The target is cytochrome c from a Pseudomonadota bacterium.

Target sequence: MRAASILFALGFGLAAADATAAAPPQFNYILHCQGCHLADGQATPGKIPPLVGAGRFLSVEGGRQFLVRVPGVSLSIIPDDELAELMNWMLYRFSAEDMPADFEPYTAEEVGRYRQDPLVEVETVRAGMLGEYEEL

Starting minibinder sequence: ENKYVREFREKIEEVAPQFSAEQIGLFQRLLEAMKKKLAKAKSEEEREEIYQKFLAKFKSLYDWHREENAKEAAAQ

This is the structural model for those sequences.
Amino acid sequence: MRAASILFALGFGLAAADATAAAPPQFNYILHCQGCHLADGQATPGKIPPLVGAGRFLSVEGGRQFLVRVPGVSLSIIPDDELAELMNWMLYRFSAEDMPADFEPYTAEEVGRYRQDPLVEVETVRAGMLGEYEEL
Amino acid sequence: ENKYVREFREKIEEVAPQFSAEQIGLFQRLLEAMKKKLAKAKSEEEREEIYQKFLAKFKSLYDWHREENAKEAAAQ
């Protein structure tokens, strides 16, 4: 049946559109982040800084970009739309008390821009921004 | 109990039926952070300012949790 072959090709296209639903942020956290940050967003002391308190960077100039530019985020294989939702989920989950009241959630377009410029000197930039935060 | 703490807790209780235990726990983290800042405040004006900042944080978290729930429902 020649019509069945055409429908399989069109069905694949339609199925691919349906199959592009974004993975939930908790799934992406478990798969890509939890190995280093554990279930509670903690750190490996002396090696990996905690996600706890990450919302503080949102109150400092350049901090919104910084959080996406860290290599664990920017260089991940997570698609931009899922990465934006993961960032929003992580920030509220691990640093709700530090979130600015006027926080606008990340968007796919925004994280896609920021992740193109991965940060090399993470600890120096981080320390500088936390210093600026403490002066607020 | 401080009036601001009581009022904030009552807001958490009011919205709690809509949210998971994990989500409610995050509202409670806001309450605890507010309590710490209130303990350091030196005037009623400063306490009122702290309370208003945390109410704004509460609204932001509330809107986020509502969006989380809407996306989760759409994915089912």
């Amino acid at each position: 049946m020649r019509a069945a072959s055409i429908l399989f090709a069109l069905g694949f296209g339609l199925a691919a559109a349906d199959a592009t639903a974004a993975a939930p942020p908790q799934f992406n956290y478990i798969l890509h982040c939890q190995g280093c940050h554990l279930a509670d967003g903690q750190a490996t002391p002396g090696k990996i800084p905690p996600l706890v308190g990450a919302g503080r960077f949102l109150s400092v100039e350049g901090g919104r970009q910084f959080l996406v530019r860290v290599p664990g985020v920017s260089l991940s294989i997570i698609p931009d739309d899922e990465l934006a939702e993961l960032m929003n989920w992580m920030l509220y989950r691990f640093s709700a008390e530090d979130m600015p009241a006027d926080f606008e959630p990340y968007t796919a377009e925004e994280v896609g821009r920021y992740r193109q410029d991965p940060l090399v000197e993470v600890e120096t930039v981080r320390a500088g921004m936390l210093g600026e935060y403490e002066e607020l | 109990e401080n009036k601001y703490v009581r009022e904030f807790r009552e807001k958490i209780e009011e919205v709690a039926p809509q949210f998971s235990a994990e989500q409610i726990g995050l509202f409670q983290r806001l309450l605890e952070a507010m309590k710490k800042k209130l303990a350091k405040a030196k005037s009623e004006e400063e306490r009122e300012e702290i309370y208003q900042k945390f109410l704004a944080k509460f609204k932001s978290l509330y809107d986020w949790h509502r969006e989380e729930n809407a996306k989760e429902a759409a994915a089912q």

All structures and effects on binding described here come from computation, and none has been measured in an experiment.

Round 1 applies A33H+S60I to the starting design, which serves as the first template, and gives a poorer predicted binder. In the template, the binder's Ala33 in helix 2 rests against the target's Glu97, while Ser60 in helix 3 hydrogen-bonds to the target's Tyr92 and lies against its Ala101. After the swaps the binder sits differently, with His33 against the target's Leu31 and Ile60 against its Ile30 and Gln34. Isoleucine cannot make serine's hydrogen bond, and histidine needs more room than alanine, so either could have prompted the move. Neither swap is kept.

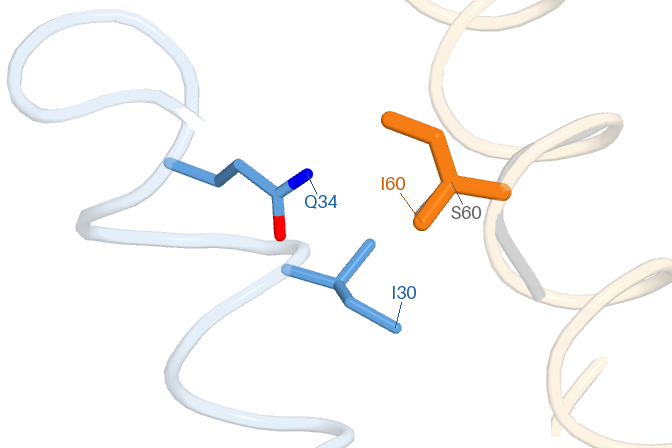
S60I with the target's Ile30 and Gln34, the old binder overlaid on the new pose; the old side chain is gray, the new one orange and target residues blue. These views use one predicted model apiece and draw its polar contacts as dashes; a bond that most other predictions lack is treated as absent in the text.

In round 2, R29T alone makes a poorer predicted binder. Arg29, in the binder's helix 2, forms a salt bridge with the target's Glu97 and hydrogen-bonds to the backbone of its Arg93 and Phe94. Arginine suits this spot because its long side chain ends in a positive group with several hydrogen-bond donors. Threonine is short and neutral, which probably explains why the variant has no reliable placement on the target. Arg29 stays.

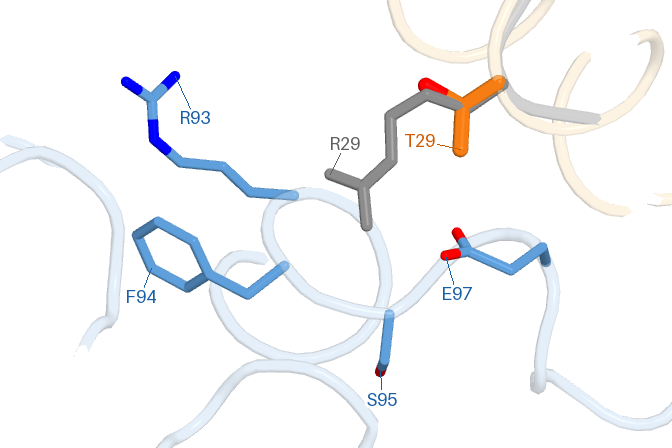
R29T superimposed on the template's pose, with the target's Arg93, Phe94, Ser95 and Glu97.

Round 3 tests E68Q, and the result is about as good a predicted binder as the template. The binder's Glu68, in helix 3, only grazes the target's Trp89, and Gln68 makes no lasting contact. The negative charge at this peripheral position appears to contribute little. With nothing gained, the template is unchanged.

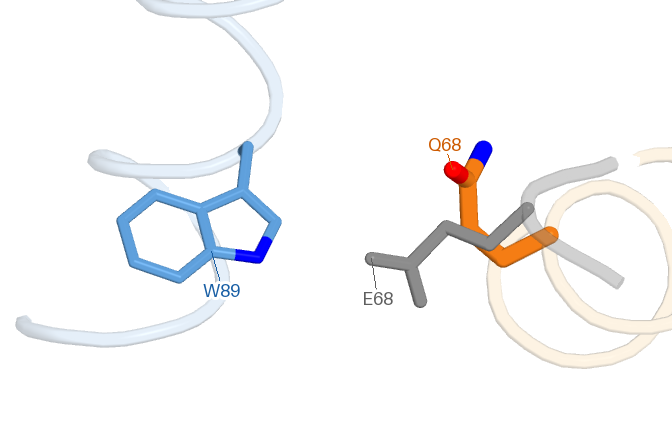
E68Q beside the target's Trp89.

R29E+S60A, in round 4, produces a far poorer predicted binder, whose position on the target is uncertain. Glutamate at binder position 29 would bring a negative charge toward the target's Glu97 and could not donate arginine's hydrogen bonds to the backbone. Alanine at 60 lacks the hydroxyl that bonds to the target's Tyr92. Each swap removes an attraction, but their shares of the loss cannot be separated. Both are dropped.

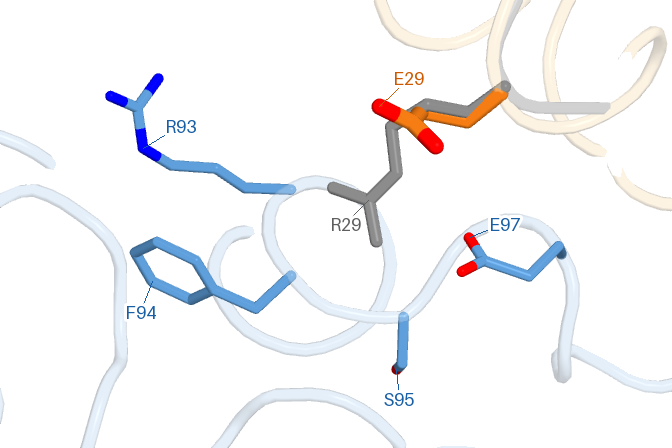
R29E set onto the template's pose, with the target's Arg93, Phe94, Ser95 and Glu97.

Round 5 combines E22I+E68K, and this too is a much poorer predicted binder. The binder's Glu22, in helix 2, forms a salt bridge with the target's Arg93, which isoleucine cannot do. Lys68 reverses a charge at the edge of the interface, near the target's Trp89. The lost salt bridge is the likelier cause, although round 3 showed only that neutralizing position 68 is tolerated. No dependable pose is available to settle the question, and the template stands.

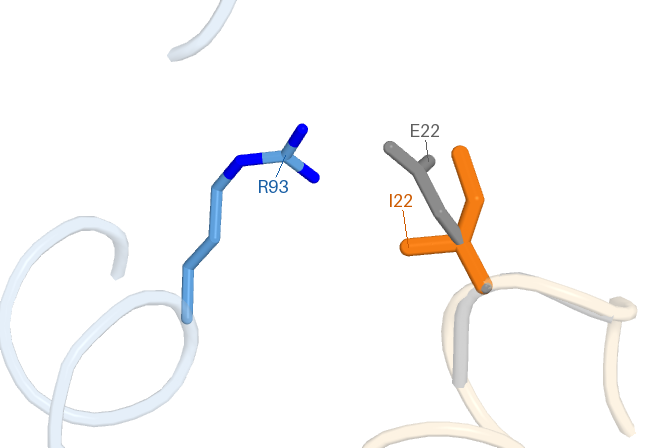
E22I overlaid on the template's pose, next to the target's Arg93.

With L30R+K57R, round 6 yields a far poorer predicted binder. Leu30 in the binder's helix 2 lies against the target's Glu97, and Lys57 in helix 3 hydrogen-bonds to the backbone of the target's Glu97 and Met99. More arginine might seem a natural match for this acidic stretch, yet the variant finds no clear way to dock. One possibility is that the broad arginine tips cannot fit where leucine and the slimmer lysine do. The pair is discarded.

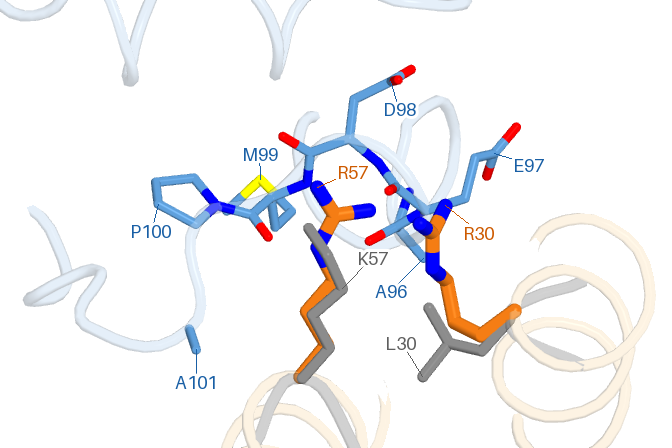
K57R and L30R placed on the template's pose, with target residues Ala96 through Ala101.

Round 7 makes the single swap L30H and gives a much poorer predicted binder, again without a trustworthy pose. Although the binder's Leu30 touches a charged target residue, Glu97, glutamate has a nonpolar stem against which leucine can pack. Histidine's flat, polar ring probably fits that surface badly, or disturbs the packing between the binder's own helices. Leucine is retained.

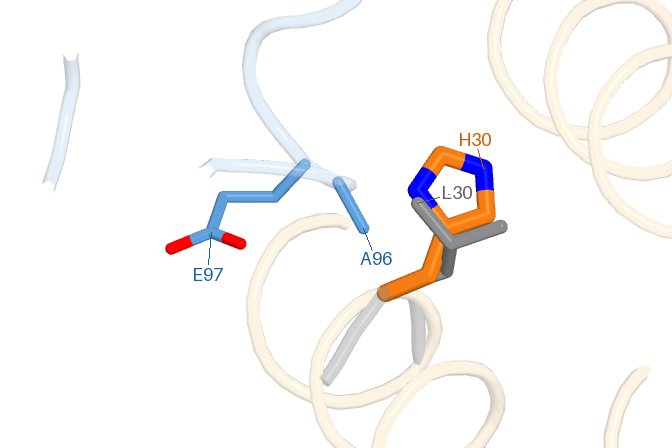
L30H superimposed on the template's pose, with the target's Ala96 and Glu97.

The S60F variant of round 8 is also a far poorer predicted binder. The binder's Ser60 sits between the target's Tyr92 and the loop that carries Ala101. Phenylalanine gives up the hydrogen bond to the tyrosine and brings a large ring into a space occupied by a small side chain. Lost bonding and crowding are both plausible reasons why no convincing complex emerges. The swap is set aside.

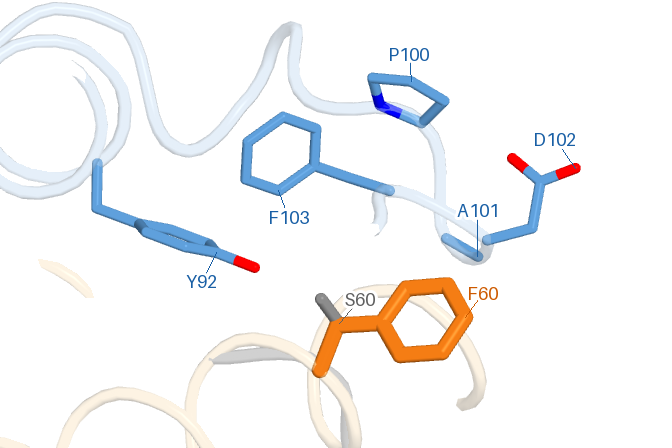
S60F laid over the template's pose, with the target's Tyr92, Pro100, Ala101, Asp102 and Phe103.

Round 9 introduces L30N+L61Q, and the outcome is a much poorer predicted binder with an ill-defined pose. The binder's Leu30 packs against the target's Glu97, and Leu61 in helix 3 against the ring of its Tyr92. Amide side chains need hydrogen-bond partners when buried, so replacing both leucines probably trades useful nonpolar contact for unsatisfied polar groups. The effect cannot be assigned to either swap alone, and both leucines remain.

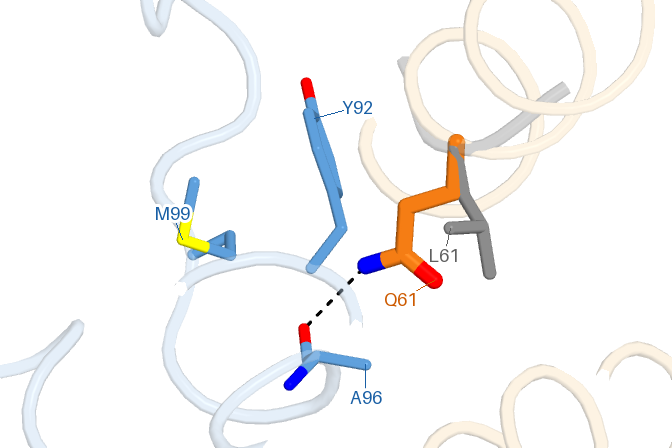
L61Q with the target's Tyr92, Ala96 and Met99.

In round 10, E22D+R29N is a poorer predicted binder than the template. Aspartate preserves the charge at binder position 22 but is one carbon shorter, and may fall short of the target's Arg93. Asn29 can donate hydrogen bonds, but it has neither arginine's reach nor a charge to pair with the target's Glu97. The pose is uncertain, so these explanations are tentative. Neither swap is carried forward.

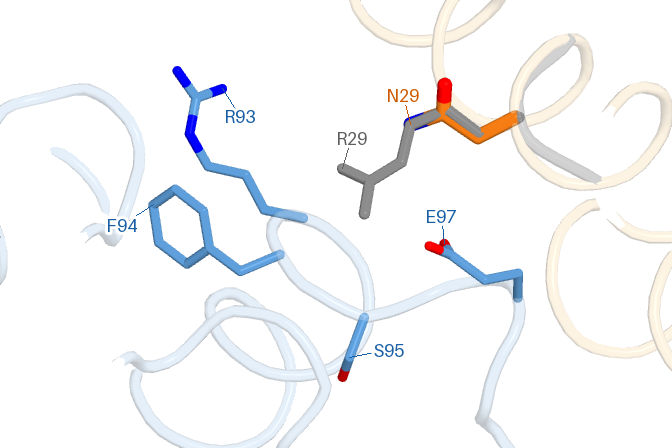
R29N overlaid on the template's pose, with the target's Arg93, Phe94, Ser95 and Glu97.

L30V+A33E, tried in round 11, is a predicted binder on a par with the template. The similar result conceals a change of pose. The binder's Leu30 and Ala33 both touch the target's Glu97, whereas Val30 meets the target's Phe27 and Glu33 its Leu31. Repulsion between Glu33 and the target's Glu97 could favor this move, with new packing making up for what is lost. The round therefore does not show that the original site accepts either swap, and the template is kept.

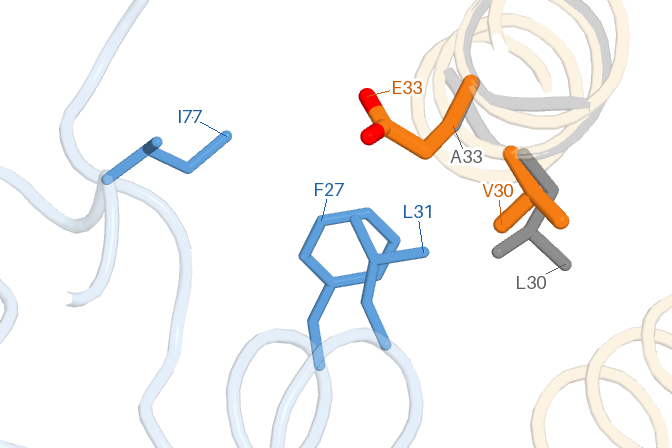
L30V and A33E with the target's Phe27, Leu31 and Ile77, the old binder overlaid on the new pose.

Round 12 pairs A56V+L61Y and gives a far poorer predicted binder, with no reliable docking. Ala56, in the binder's helix 3, only brushes the target's Ala101, while Leu61 packs against its Tyr92. Both replacements are larger and might hold the helix away from the target; valine also favors a helix less than alanine does. The pair is not adopted.

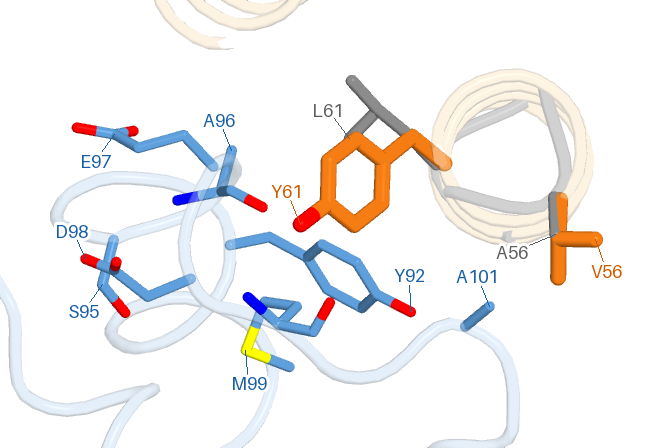
L61Y and A56V set onto the template's pose, with the target's Tyr92, Ser95, Ala96, Glu97, Asp98, Met99 and Ala101.

Round 13 tests Q28E+W64Y, which is a better predicted binder. In the binder's helix 3, Trp64 packs against the target's Asn88, Trp89 and Tyr92. Tyr64 keeps the packing against Asn88 and Tyr92 and adds a hydrogen bond to the backbone of Trp89, so it offers both an aromatic face and a well-placed hydroxyl. Position 28, in helix 2, has no persistent target contact as either glutamine or glutamate. The contacts point to W64Y as the source of the gain, though an indirect effect of Q28E cannot be excluded. Both swaps enter the new template.

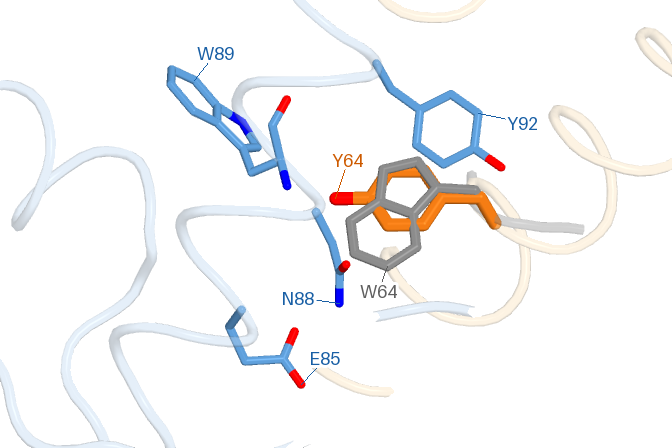
W64Y with the target's Glu85, Asn88, Trp89 and Tyr92.

Adding S60N in round 14 makes a far better predicted binder. In the current template, the binder's Ser60 hydrogen-bonds only to the target's Tyr92. Asn60 keeps that bond, adds hydrogen bonds to the backbone of the target's Ala101 and Phe103, and packs against Ala101. Its amide reaches farther than a serine hydroxyl and can both donate and accept, which seems to let it link the target's helix to the neighboring loop. Isoleucine, alanine and phenylalanine, tried here earlier, can make none of these bonds. S60N joins the template.

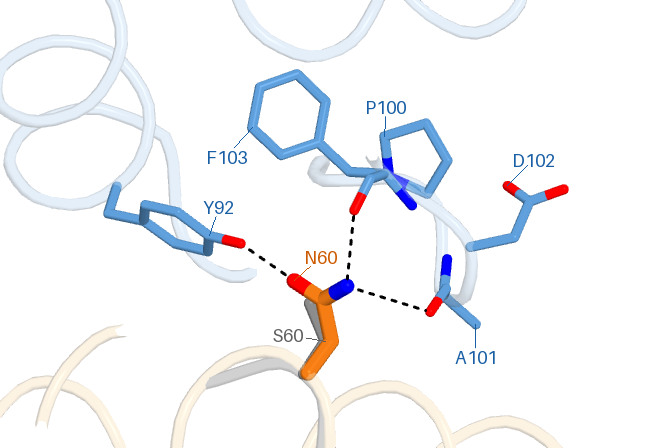
S60N with the target's Tyr92, Pro100, Ala101, Asp102 and Phe103.

From this template, round 15 makes K57I+Y64I, a much poorer predicted binder that lacks a settled pose. The binder's Lys57 hydrogen-bonds to the backbone of the target's Glu97 and Met99 and packs against its Ala101. Tyr64 supplies ring packing and the bond to the target's Trp89 backbone. Isoleucine is shorter than either and has no polar tip, so the two swaps together probably remove two anchors of helix 3. Lys57 and Tyr64 stay.

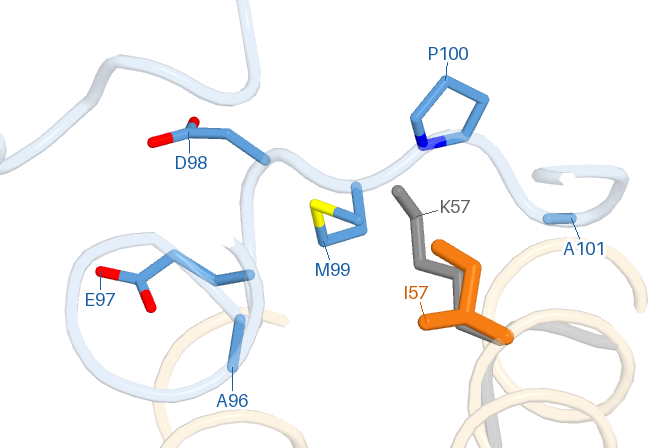
K57I superimposed on the template's pose, with target residues Ala96 through Ala101.

Round 16 tries L61Y on its own, and the variant is a far poorer predicted binder. The binder's Leu61 packs against the target's Tyr92. Tyr61 touches both Tyr92 and Ala96, and the binder's His65 also comes to rest against Tyr92. These extra contacts do not explain the loss. The larger, more polar side chain may strain the fit, which would agree with round 12, and more contact evidently need not mean a better interface. Leu61 is retained.

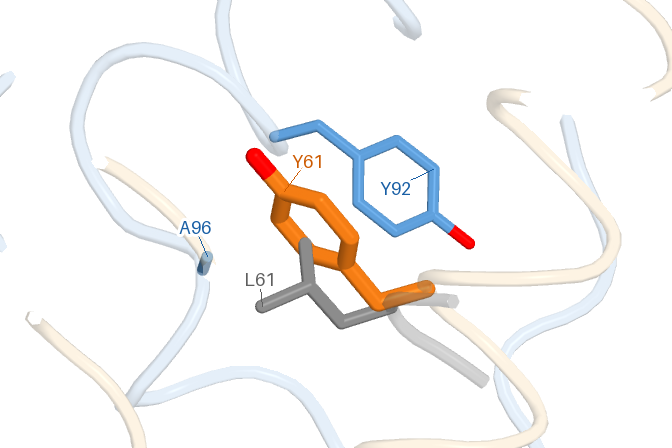
L61Y with the target's Tyr92 and Ala96.

The best design overall is the template from round 14, carrying Q28E+S60N+W64Y. It is a far better predicted binder than the starting design, and its interface is modelled with confidence.

Final minibinder sequence: ENKYVREFREKIEEVAPQFSAEQIGLFERLLEAMKKKLAKAKSEEEREEIYQKFLAKFKNLYDYHREENAKEAAAQ

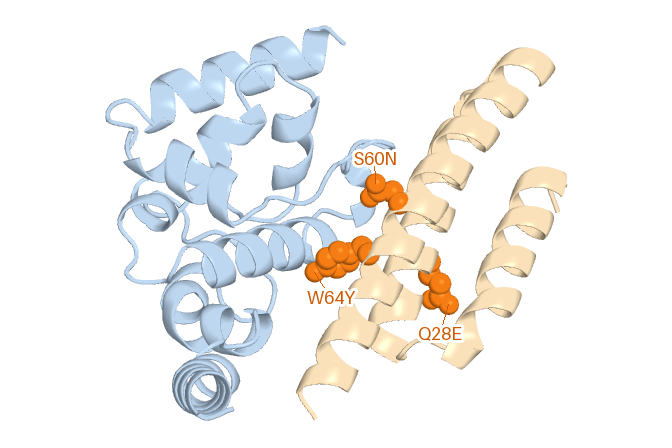
The whole final complex, with the target in pale blue, the binder in pale orange and the side chains that differ from the start as orange spheres.

On this target, the predictions favor a binder that lays two helices against the stretch from Glu85 to Phe103 and supplies hydrogen-bond partners to its exposed backbone. In binder helix 3, the clearest preference is for asparagine at 60, bridging the target's Tyr92 and the backbone of Ala101 and Phe103. Around it, the favored arrangement has tyrosine at 64 bonding to the target's Trp89 backbone, leucine at 61 against Tyr92, and lysine at 57 reaching the backbone of Glu97 and Met99. In helix 2, the predictions favor a long, positive arginine at 29 for the target's Glu97 and nearby backbone, with leucine at 30 and a small alanine at 33 beside it. Glutamate at 22 pairs with the target's Arg93, though it was changed only alongside other swaps. The binder's Leu26, against the target's Tyr92, Arg93 and Ala96, and its Lys71, paired with Glu85, also belong to the interface but were never varied.

The predictions disfavor shorter, neutral or acidic side chains at binder position 29, polar ones at 30, nonpolar ones at 60 and a bulky tyrosine at 61, whereas position 68 tolerates losing its charge. The improved designs keep the existing salt bridges and nonpolar packing while adding hydrogen bonds to the target's backbone.